Scientist: Which surface does this nanobody cover? It starts on a strand, a helix and nearby loops of UPF0125 protein DEO98_04195, from Legionellales.

Target: MHFVCALRNSMVKIEIAYVAQNQAYFYQILELPVNTTVEQALELSDIYCNFPETKTLTVGIFAKAVSRTQLLVTGDRIELYRPLTLNPKDRRKLLSKSSKKA

Starting nanobody: QVQLQESGGGLVQAGGSLRLSCAASGNTSGIALMGWYRQAPGKEREFVAGIFRSGSTTYADSVKGRFTISRDNAKNTVYLQMNSLKPEDTAVYYCAVAVRRRDGTYLREYYWGQGTQVTVSS

The two are predicted to dock like this:
Amino acid sequence: MHFVCALRNSMVKIEIAYVAQNQAYFYQILELPVNTTVEQALELSDIYCNFPETKTLTVGIFAKAVSRTQLLVTGDRIELYRPLTLNPKDRRKLLSKSSKKA
Amino acid sequence: QVQLQESGGGLVQAGGSLRLSCAASGNTSGIALMGWYRQAPGKEREFVAGIFRSGSTTYADSVKGRFTISRDNAKNTVYLQMNSLKPEDTAVYYCAVAVRRRDGTYLREYYWGQGTQVTVSS
């Protein structure tokens, strides 16, 4: 098995999560080189192919909006937010539910 | 499968330059990330530089500003221009590619070249 796990000091392990308008759930774990940005991770992932609308959405890590140029660290979970379909109460419920299930 | 062939390694004095090349062949349509890694004697293999399908790049902190990665899309070839070389850059340099799988696993398969020796003398 020729995985990047032998490169632990040179790689970061991150998650990408998105809930689409039809409630489909996208989730992917990636192992990436150090100094990889949020946008680079999204481009490497399957999310733009499966959910093209995410190219223009706000991105966040742990419920805080971040620049797509932010560098990733191991443990980061990139989230894509659809601002037009959730009010603050519904968004808070979604994040709290996800946190309790984790 | 993807086959990788590195070239361009050699012996150079500190402060000098080298340019590495890596040609990818075989089933190259899924390549999403091409890059360079290195392994010095007695050390773990470490990331050096990568270039994504979009053309964006990333570098290890130790080489940023001195090394430049680039790609010829028509040839599926990646290059590493190494300037201001230091003795601590001495290593076997490996080309690697990450390939997007279609089967829904969301894991990247990495394919590796055989390596090319770079030796920087003081």
């Amino acid at each position: 098995m020729h995985f990047v796990c032998a490169l632990r000091n040179s790689m970061v392990k991150i998650e990408i999560a998105y809930v689409a308008q039809n409630q489909a759930y996208f989730y992917q774990i990636l192992e990436l080189p150090v100094n990889t940005t949020v946008e680079q991770a999204l481009e490497l992932s399957d999310i733009y192919c499966n959910f093209p609308e995410t190219k223009t959405l706000t991105v966040g890590i742990f419920a805080k909006a971040v620049s797509r140029t932010q560098l990733l660290v191991t443990g980061d979970r990139i989230e894509l937010y659809r601002p037009l379909t959730l009010n603050p109460k519904d968004r808070r419920k979604l994040l709290s539910k996800s946190s309790k299930k984790a | 499968q993807v086959q990788l062939q590195e070239s361009g390694g050699g012996l150079v004095q500190a402060g000098g330059s080298l340019r590495l090349s890596c040609a990818a062949s075989g089933n190259t349509s899924g390549i999403a990330l091409m890059g360079w890694y290195r392994q010095a004697p007695g050390k773990e293999r470490e990331f050096v530089a990568g270039i994504f399908r979009s053309g964006s790049t990333t570098y290890a902190d130790s080489v940023k500003g001195r090394f430049t990665i680039s790609r010829d899309n028509a040839k599926n070839t990646v290059y590493l221009q190494m300037n201001s070389l230091k003795p601590e850059d001495t290593a076997v340099y490996y080309c690697a590619v990450a390939v997007r799988r279609r089967d829904g696993t969301y894991l990247r398969e990495y394919y590796w070249g055989q390596g090319t020796q770079v030796t920087v003398s003081s």

Colleague: The framework lies against the target's N-terminal stretch, CDR2 against target residues V34 to E43, and CDR3 near the target's L44. Numbering is sequential along each chain, not an antibody scheme. Every structure and verdict on binding is computed, not measured. Each round mutates the template, the best nanobody so far.

Scientist: What does F52S+Y106H+R108Y do? In CDR2, F52 packs against target T36 and Q40. In CDR3, Y106 grazes target I29 and R108 rests on target L44.

Colleague: The modelled interface deteriorates sharply, so the template stays. No reliable pose emerges. Losing F52's ring may leave a gap, but the three mutations can't be separated.

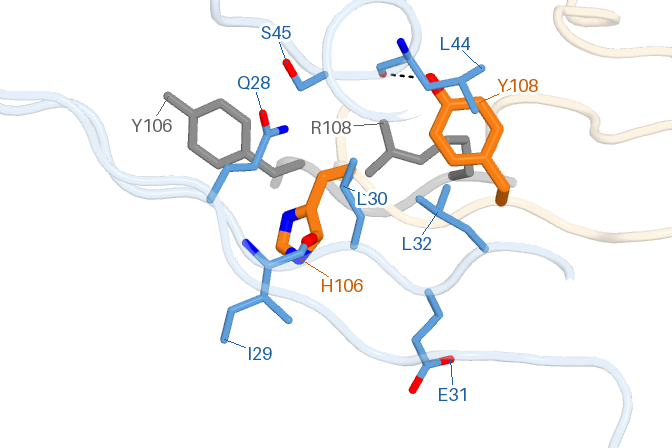
R108Y and Y106H near target Q28 to L32 and L44, with old side chains gray, new ones orange and target residues blue. The close-ups each come from a single predicted structure, whose polar contacts are dashed; the discussion ignores those that don't recur across predictions.

Scientist: And L33R+R108Y+Y110L? CDR1's L33 sits on target P33, and CDR3's Y110 on target M11.

Colleague: That is predicted to be very damaging and is dropped. The placement is uncertain, though a charged arginine plausibly suits the proline poorly.

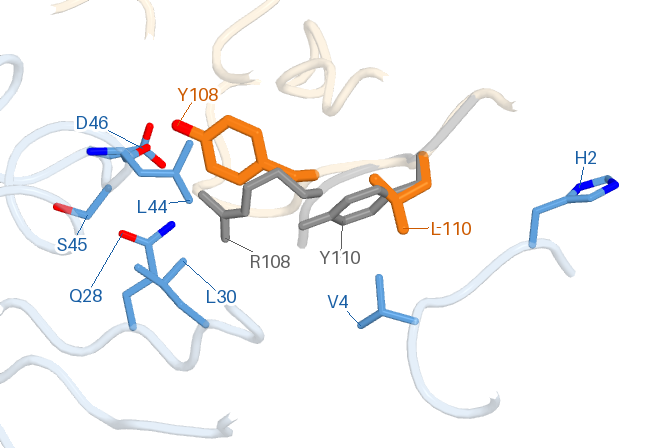
R108Y and Y110L laid onto the earlier pose, near target V4, L30 and L44.

Scientist: Next is S54T+R100G+R108Y. CDR2's S54 hydrogen-bonds to target E43, while CDR3's R100 bonds to the target's L44 backbone and forms a salt bridge with its D46.

Colleague: The modelled interface improves, making this the template. T54 packs on E43, G100 has no lasting contact, and Y108 covers target L30 and L44 while bonding to L44's backbone. Covering those leucines may outweigh the lost salt bridge, though no mutation is isolated.

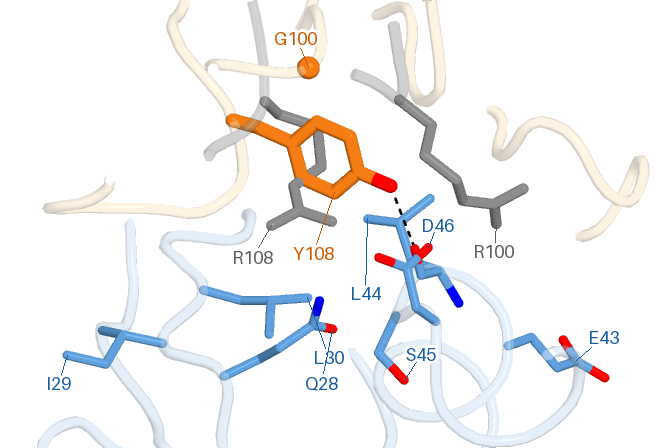
R108Y and R100G beside target L30, L44 and D46.

Scientist: What about L33I+T57S+T58G? L33 touches target P33. In CDR2, T57's backbone bonds to target Q40, and T58 to the target's N35 backbone.

Colleague: It is computed to be strongly unfavorable, and we keep the template. No dependable pose results. Trimming both threonines might loosen CDR2, or isoleucine might fit P33 badly.

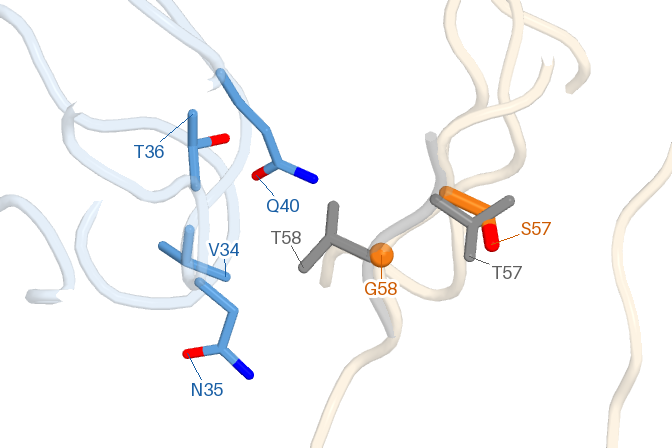
T58G and T57S laid onto the earlier pose, near target V34, N35 and Q40.

Scientist: Then A32G, in CDR1, where the alanine packs on target L44?

Colleague: It is expected to help and is carried forward. Glycine hardly reaches L44, but the binder's T54 gains a hydrogen bond to target E43, and its Y106 trades target K13 for a bond to Q28. Removing the methyl may let neighboring loops settle.

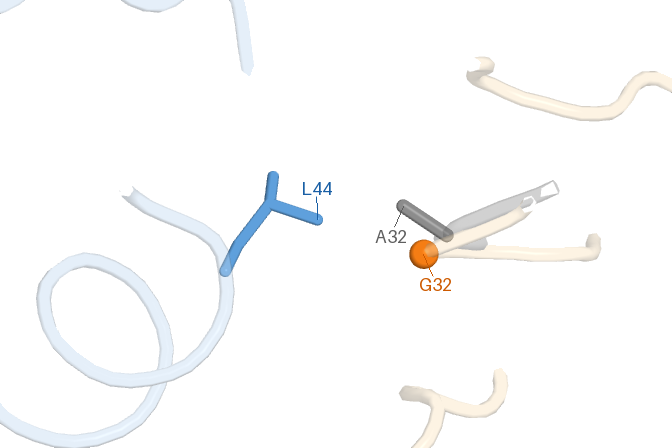
A32G beside target L44.

Scientist: How does Y59T fare? This CDR2 tyrosine bonds to target N35 through its backbone.

Colleague: The prediction is level, so Y59 stays. Threonine keeps the bond, which needs no particular side chain.

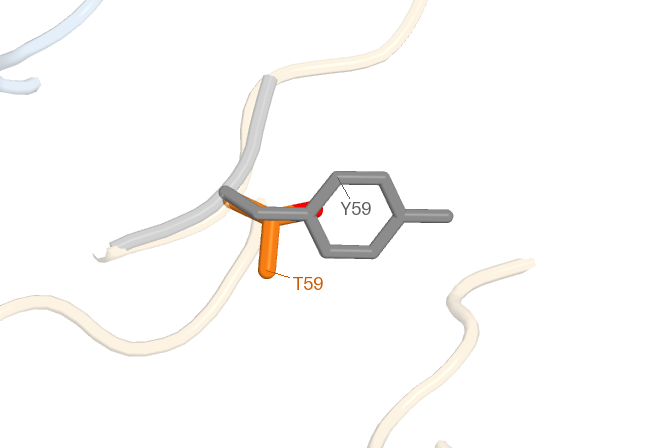
Y59T, with no target residue close enough to draw.

Scientist: And T58S, at the threonine bonded to the target's N35 backbone?

Colleague: It is expected to hurt badly and is discarded. Serine keeps that bond, so the contacts don't explain the drop. Perhaps threonine's branching fills space or steadies the strand.

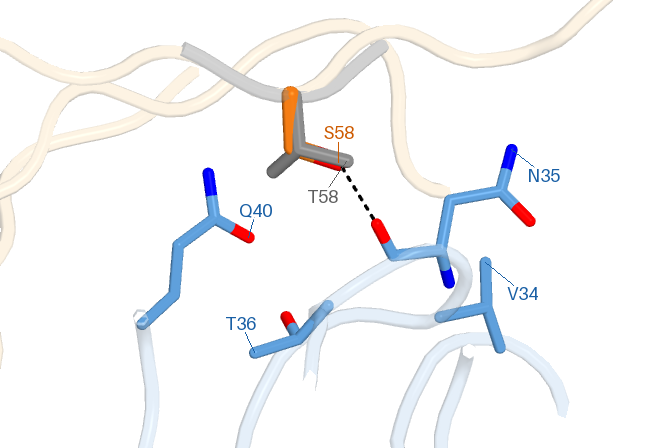
T58S near target V34, N35, T36 and Q40.

Scientist: What of Y59R, again at the backbone contact with target N35?

Colleague: It is predicted to be tolerated, without displacing the template. The bond persists, and the charge apparently finds no partner.

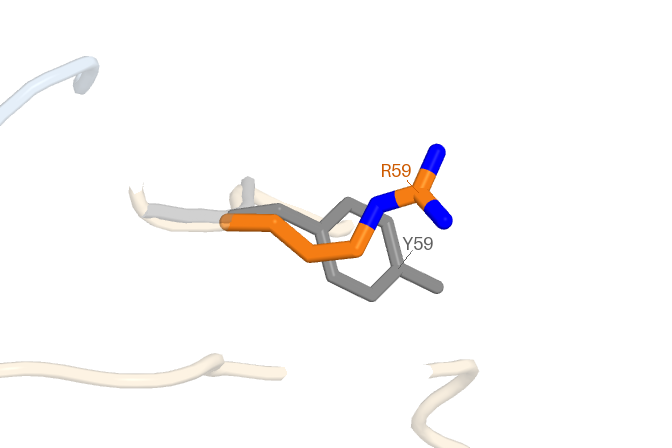
Y59R, with no target residue in drawing range.

Scientist: Now T54S+T58V+R102S. T54 packs on and bonds to target E43, T58 bonds to target N35, and CDR3's R102 has no stable contact.

Colleague: The modelled interface holds steady, as does the template. S54 still bonds to E43, S102 stays free, and V58 packs on target P33 and N35. Valine is branched like threonine, suggesting that shape matters more there than the hydroxyl.

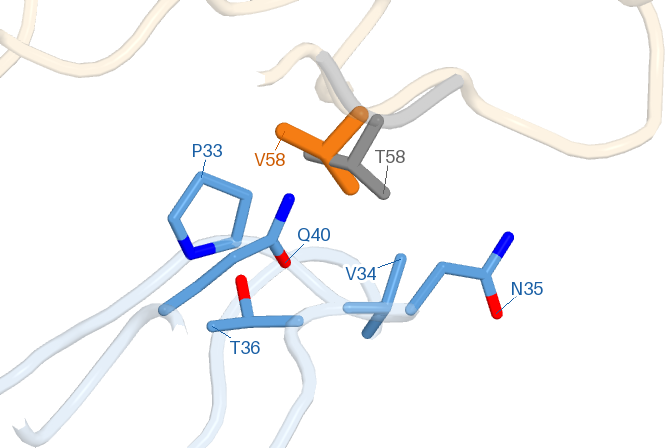
T58V near target P33, V34 and N35.

Scientist: And T58V+Y106P+Y108T? Besides T58's bond to target N35, Y106 touches target F26, Q28 and D46, and Y108 covers target L30 and L44.

Colleague: This is computed to be unfavorable and isn't kept. V58 packs as before and P106 meets target I29, but T108 only brushes the strand. Removing both rings may leave L44 poorly covered.

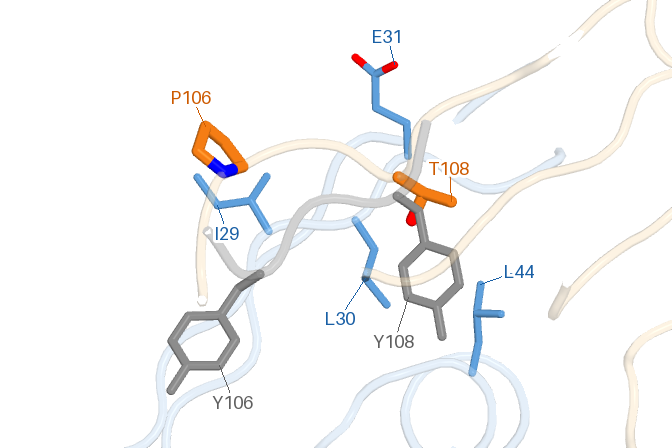
Y106P and Y108T near target I29, L30, E31 and L44, with the old binder laid onto the new pose.

Scientist: What happens with Y59G, where the backbone contacts target N35?

Colleague: It is predicted to be neutral, and Y59 remains. Even glycine keeps the bond, so the side chain seems dispensable.

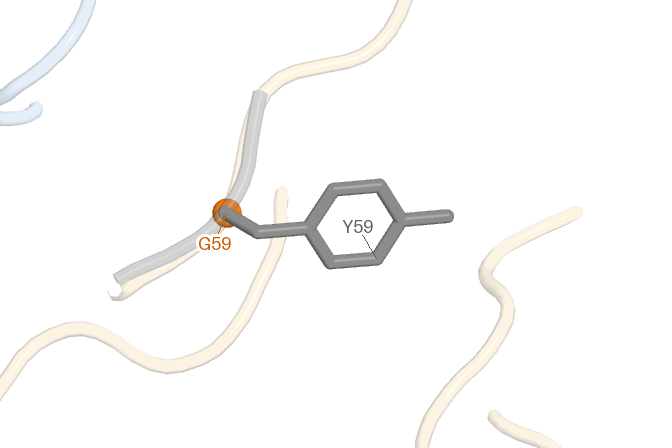
Y59G, with no target residue near enough to show.

Scientist: Consider T58V+Y106G+Y108N, replacing the same threonine at target N35 and the tyrosines at target Q28 and L30.

Colleague: The modelled interface is about unchanged, so the template stands. V58 packs on N35 and G106 skims target I29. N108 packs on L30 and bonds to the target's E31 backbone, while binder L107 gains target K13 and I29. These contacts may offset the missing rings.

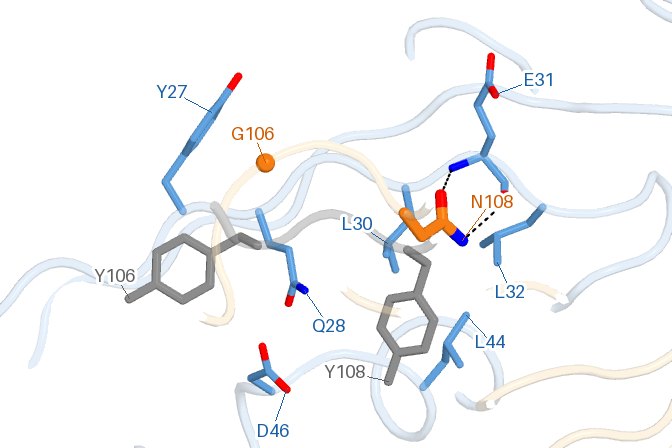
Y108N and Y106G near target Q28, L30, E31 and L44.

Scientist: How about G32N+L33M+Y110F? G32 scarcely meets target L44 and L33 sits on target P33. Y110 packs on target F3, M11 and E31, bonding to E31's backbone.

Colleague: A large deterioration is predicted, so it is set aside. There is no trustworthy pose. Phenylalanine lacks the hydroxyl that probably makes that bond, but either CDR1 mutation could also be responsible.

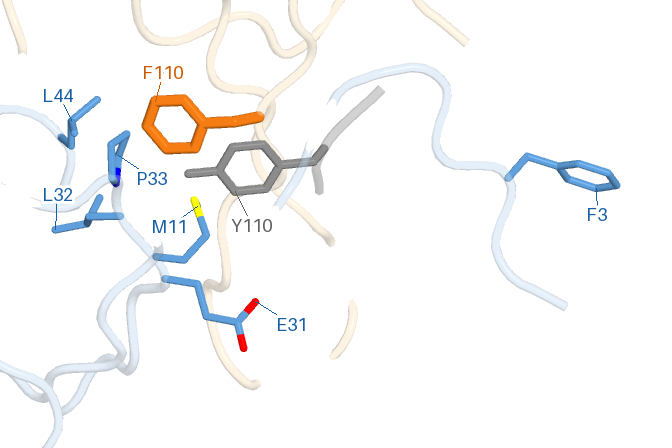
Y110F near target F3, M11, E31 and P33.

Scientist: And G100L+Y106P+Y108T? G100 has no steady partner, while the tyrosines lie on target F26, Q28, D46, L30 and L44.

Colleague: It is predicted to be advantageous and becomes the template. L100 packs on target L44, P106 spans target I29 to E31, and T108 bonds to E31's backbone. Leucine may replace the cover Y108 gave L44. The earlier round with P106 and T108 also carried V58, however, so L100 can't take sole credit.

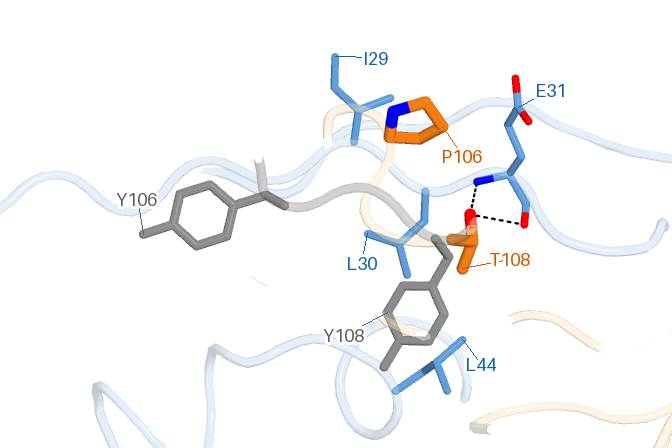
Y106P and Y108T against target I29, L30, E31 and L44, with the old binder laid onto the new pose.

Scientist: What does Y59N+T105V+P106S do? Y59's backbone bonds to target N35, CDR3's T105 packs on target I29, and P106 lies along that strand.

Colleague: It is computed to make little difference and isn't adopted. N59 keeps the bond, V105 barely reaches I29, and S106 bonds to I29's backbone, perhaps compensating for lost packing.

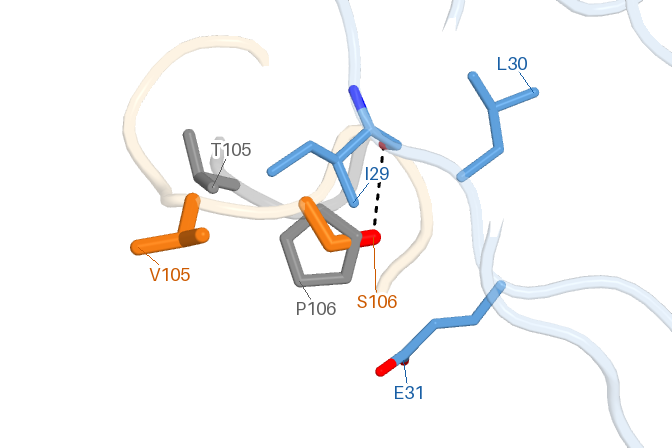
P106S and T105V beside target I29, L30 and E31.

Scientist: And D103G, at a CDR3 aspartate with no consistent target contact?

Colleague: It is predicted to be tolerated, with no gain, so D103 stays. Glycine makes no lasting contact either, which probably explains the indifference.

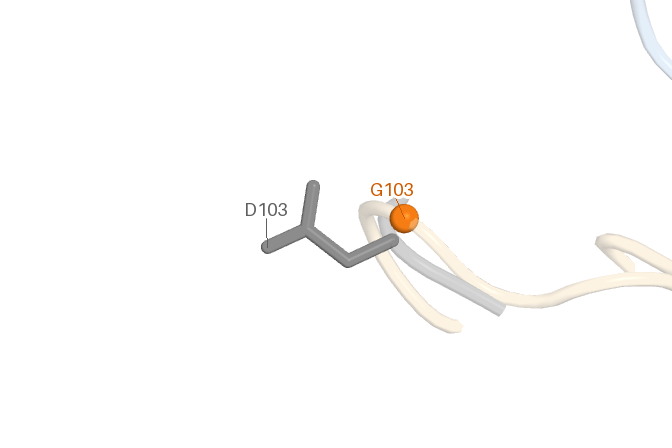
D103G, with no target residue close enough to draw.

Scientist: Which design comes out best?

Colleague: The one carrying A32G+S54T+R100L+Y106P+R108T. Its modelled interface is confident and far better than the starting one.

Final nanobody: QVQLQESGGGLVQAGGSLRLSCAASGNTSGIGLMGWYRQAPGKEREFVAGIFRTGSTTYADSVKGRFTISRDNAKNTVYLQMNSLKPEDTAVYYCAVAVLRRDGTPLTEYYWGQGTQVTVSS

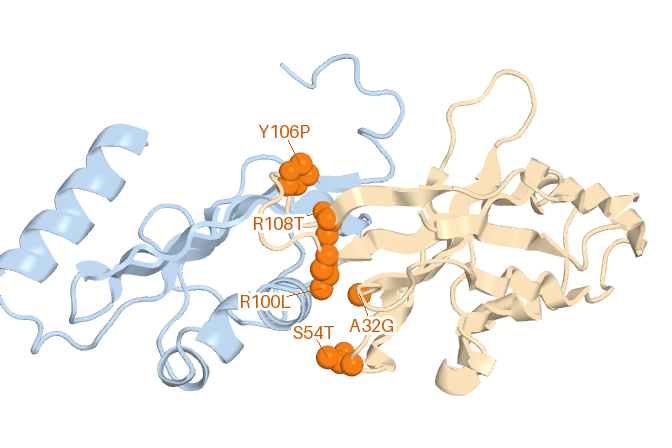
The final complex, target pale blue and binder pale orange, with side chains that differ from the start as orange spheres.

Scientist: So what does this target want from a binder?

Colleague: The predictions favor nonpolar cover for target L44, supplied here by binder L100 and F52, with glycine at binder position 32. They also favor CDR3 lying along target I29 to E31, where compact P106 and T108 work alongside L100, and L107 pairs backbone to backbone with I29. Binder position 58 seems to need a branched side chain, threonine or valine, and position 54 accepts serine or threonine facing target E43. Positions 59 and 103 are permissive.

The predictions argue against serine at 58 and against replacing both CDR3 tyrosines without compensating contacts. Keeping the binder's hydrophobic L33 and aromatic F52 and Y110 also looks prudent: every variant changing them loses a reliable pose, although each carries other mutations too.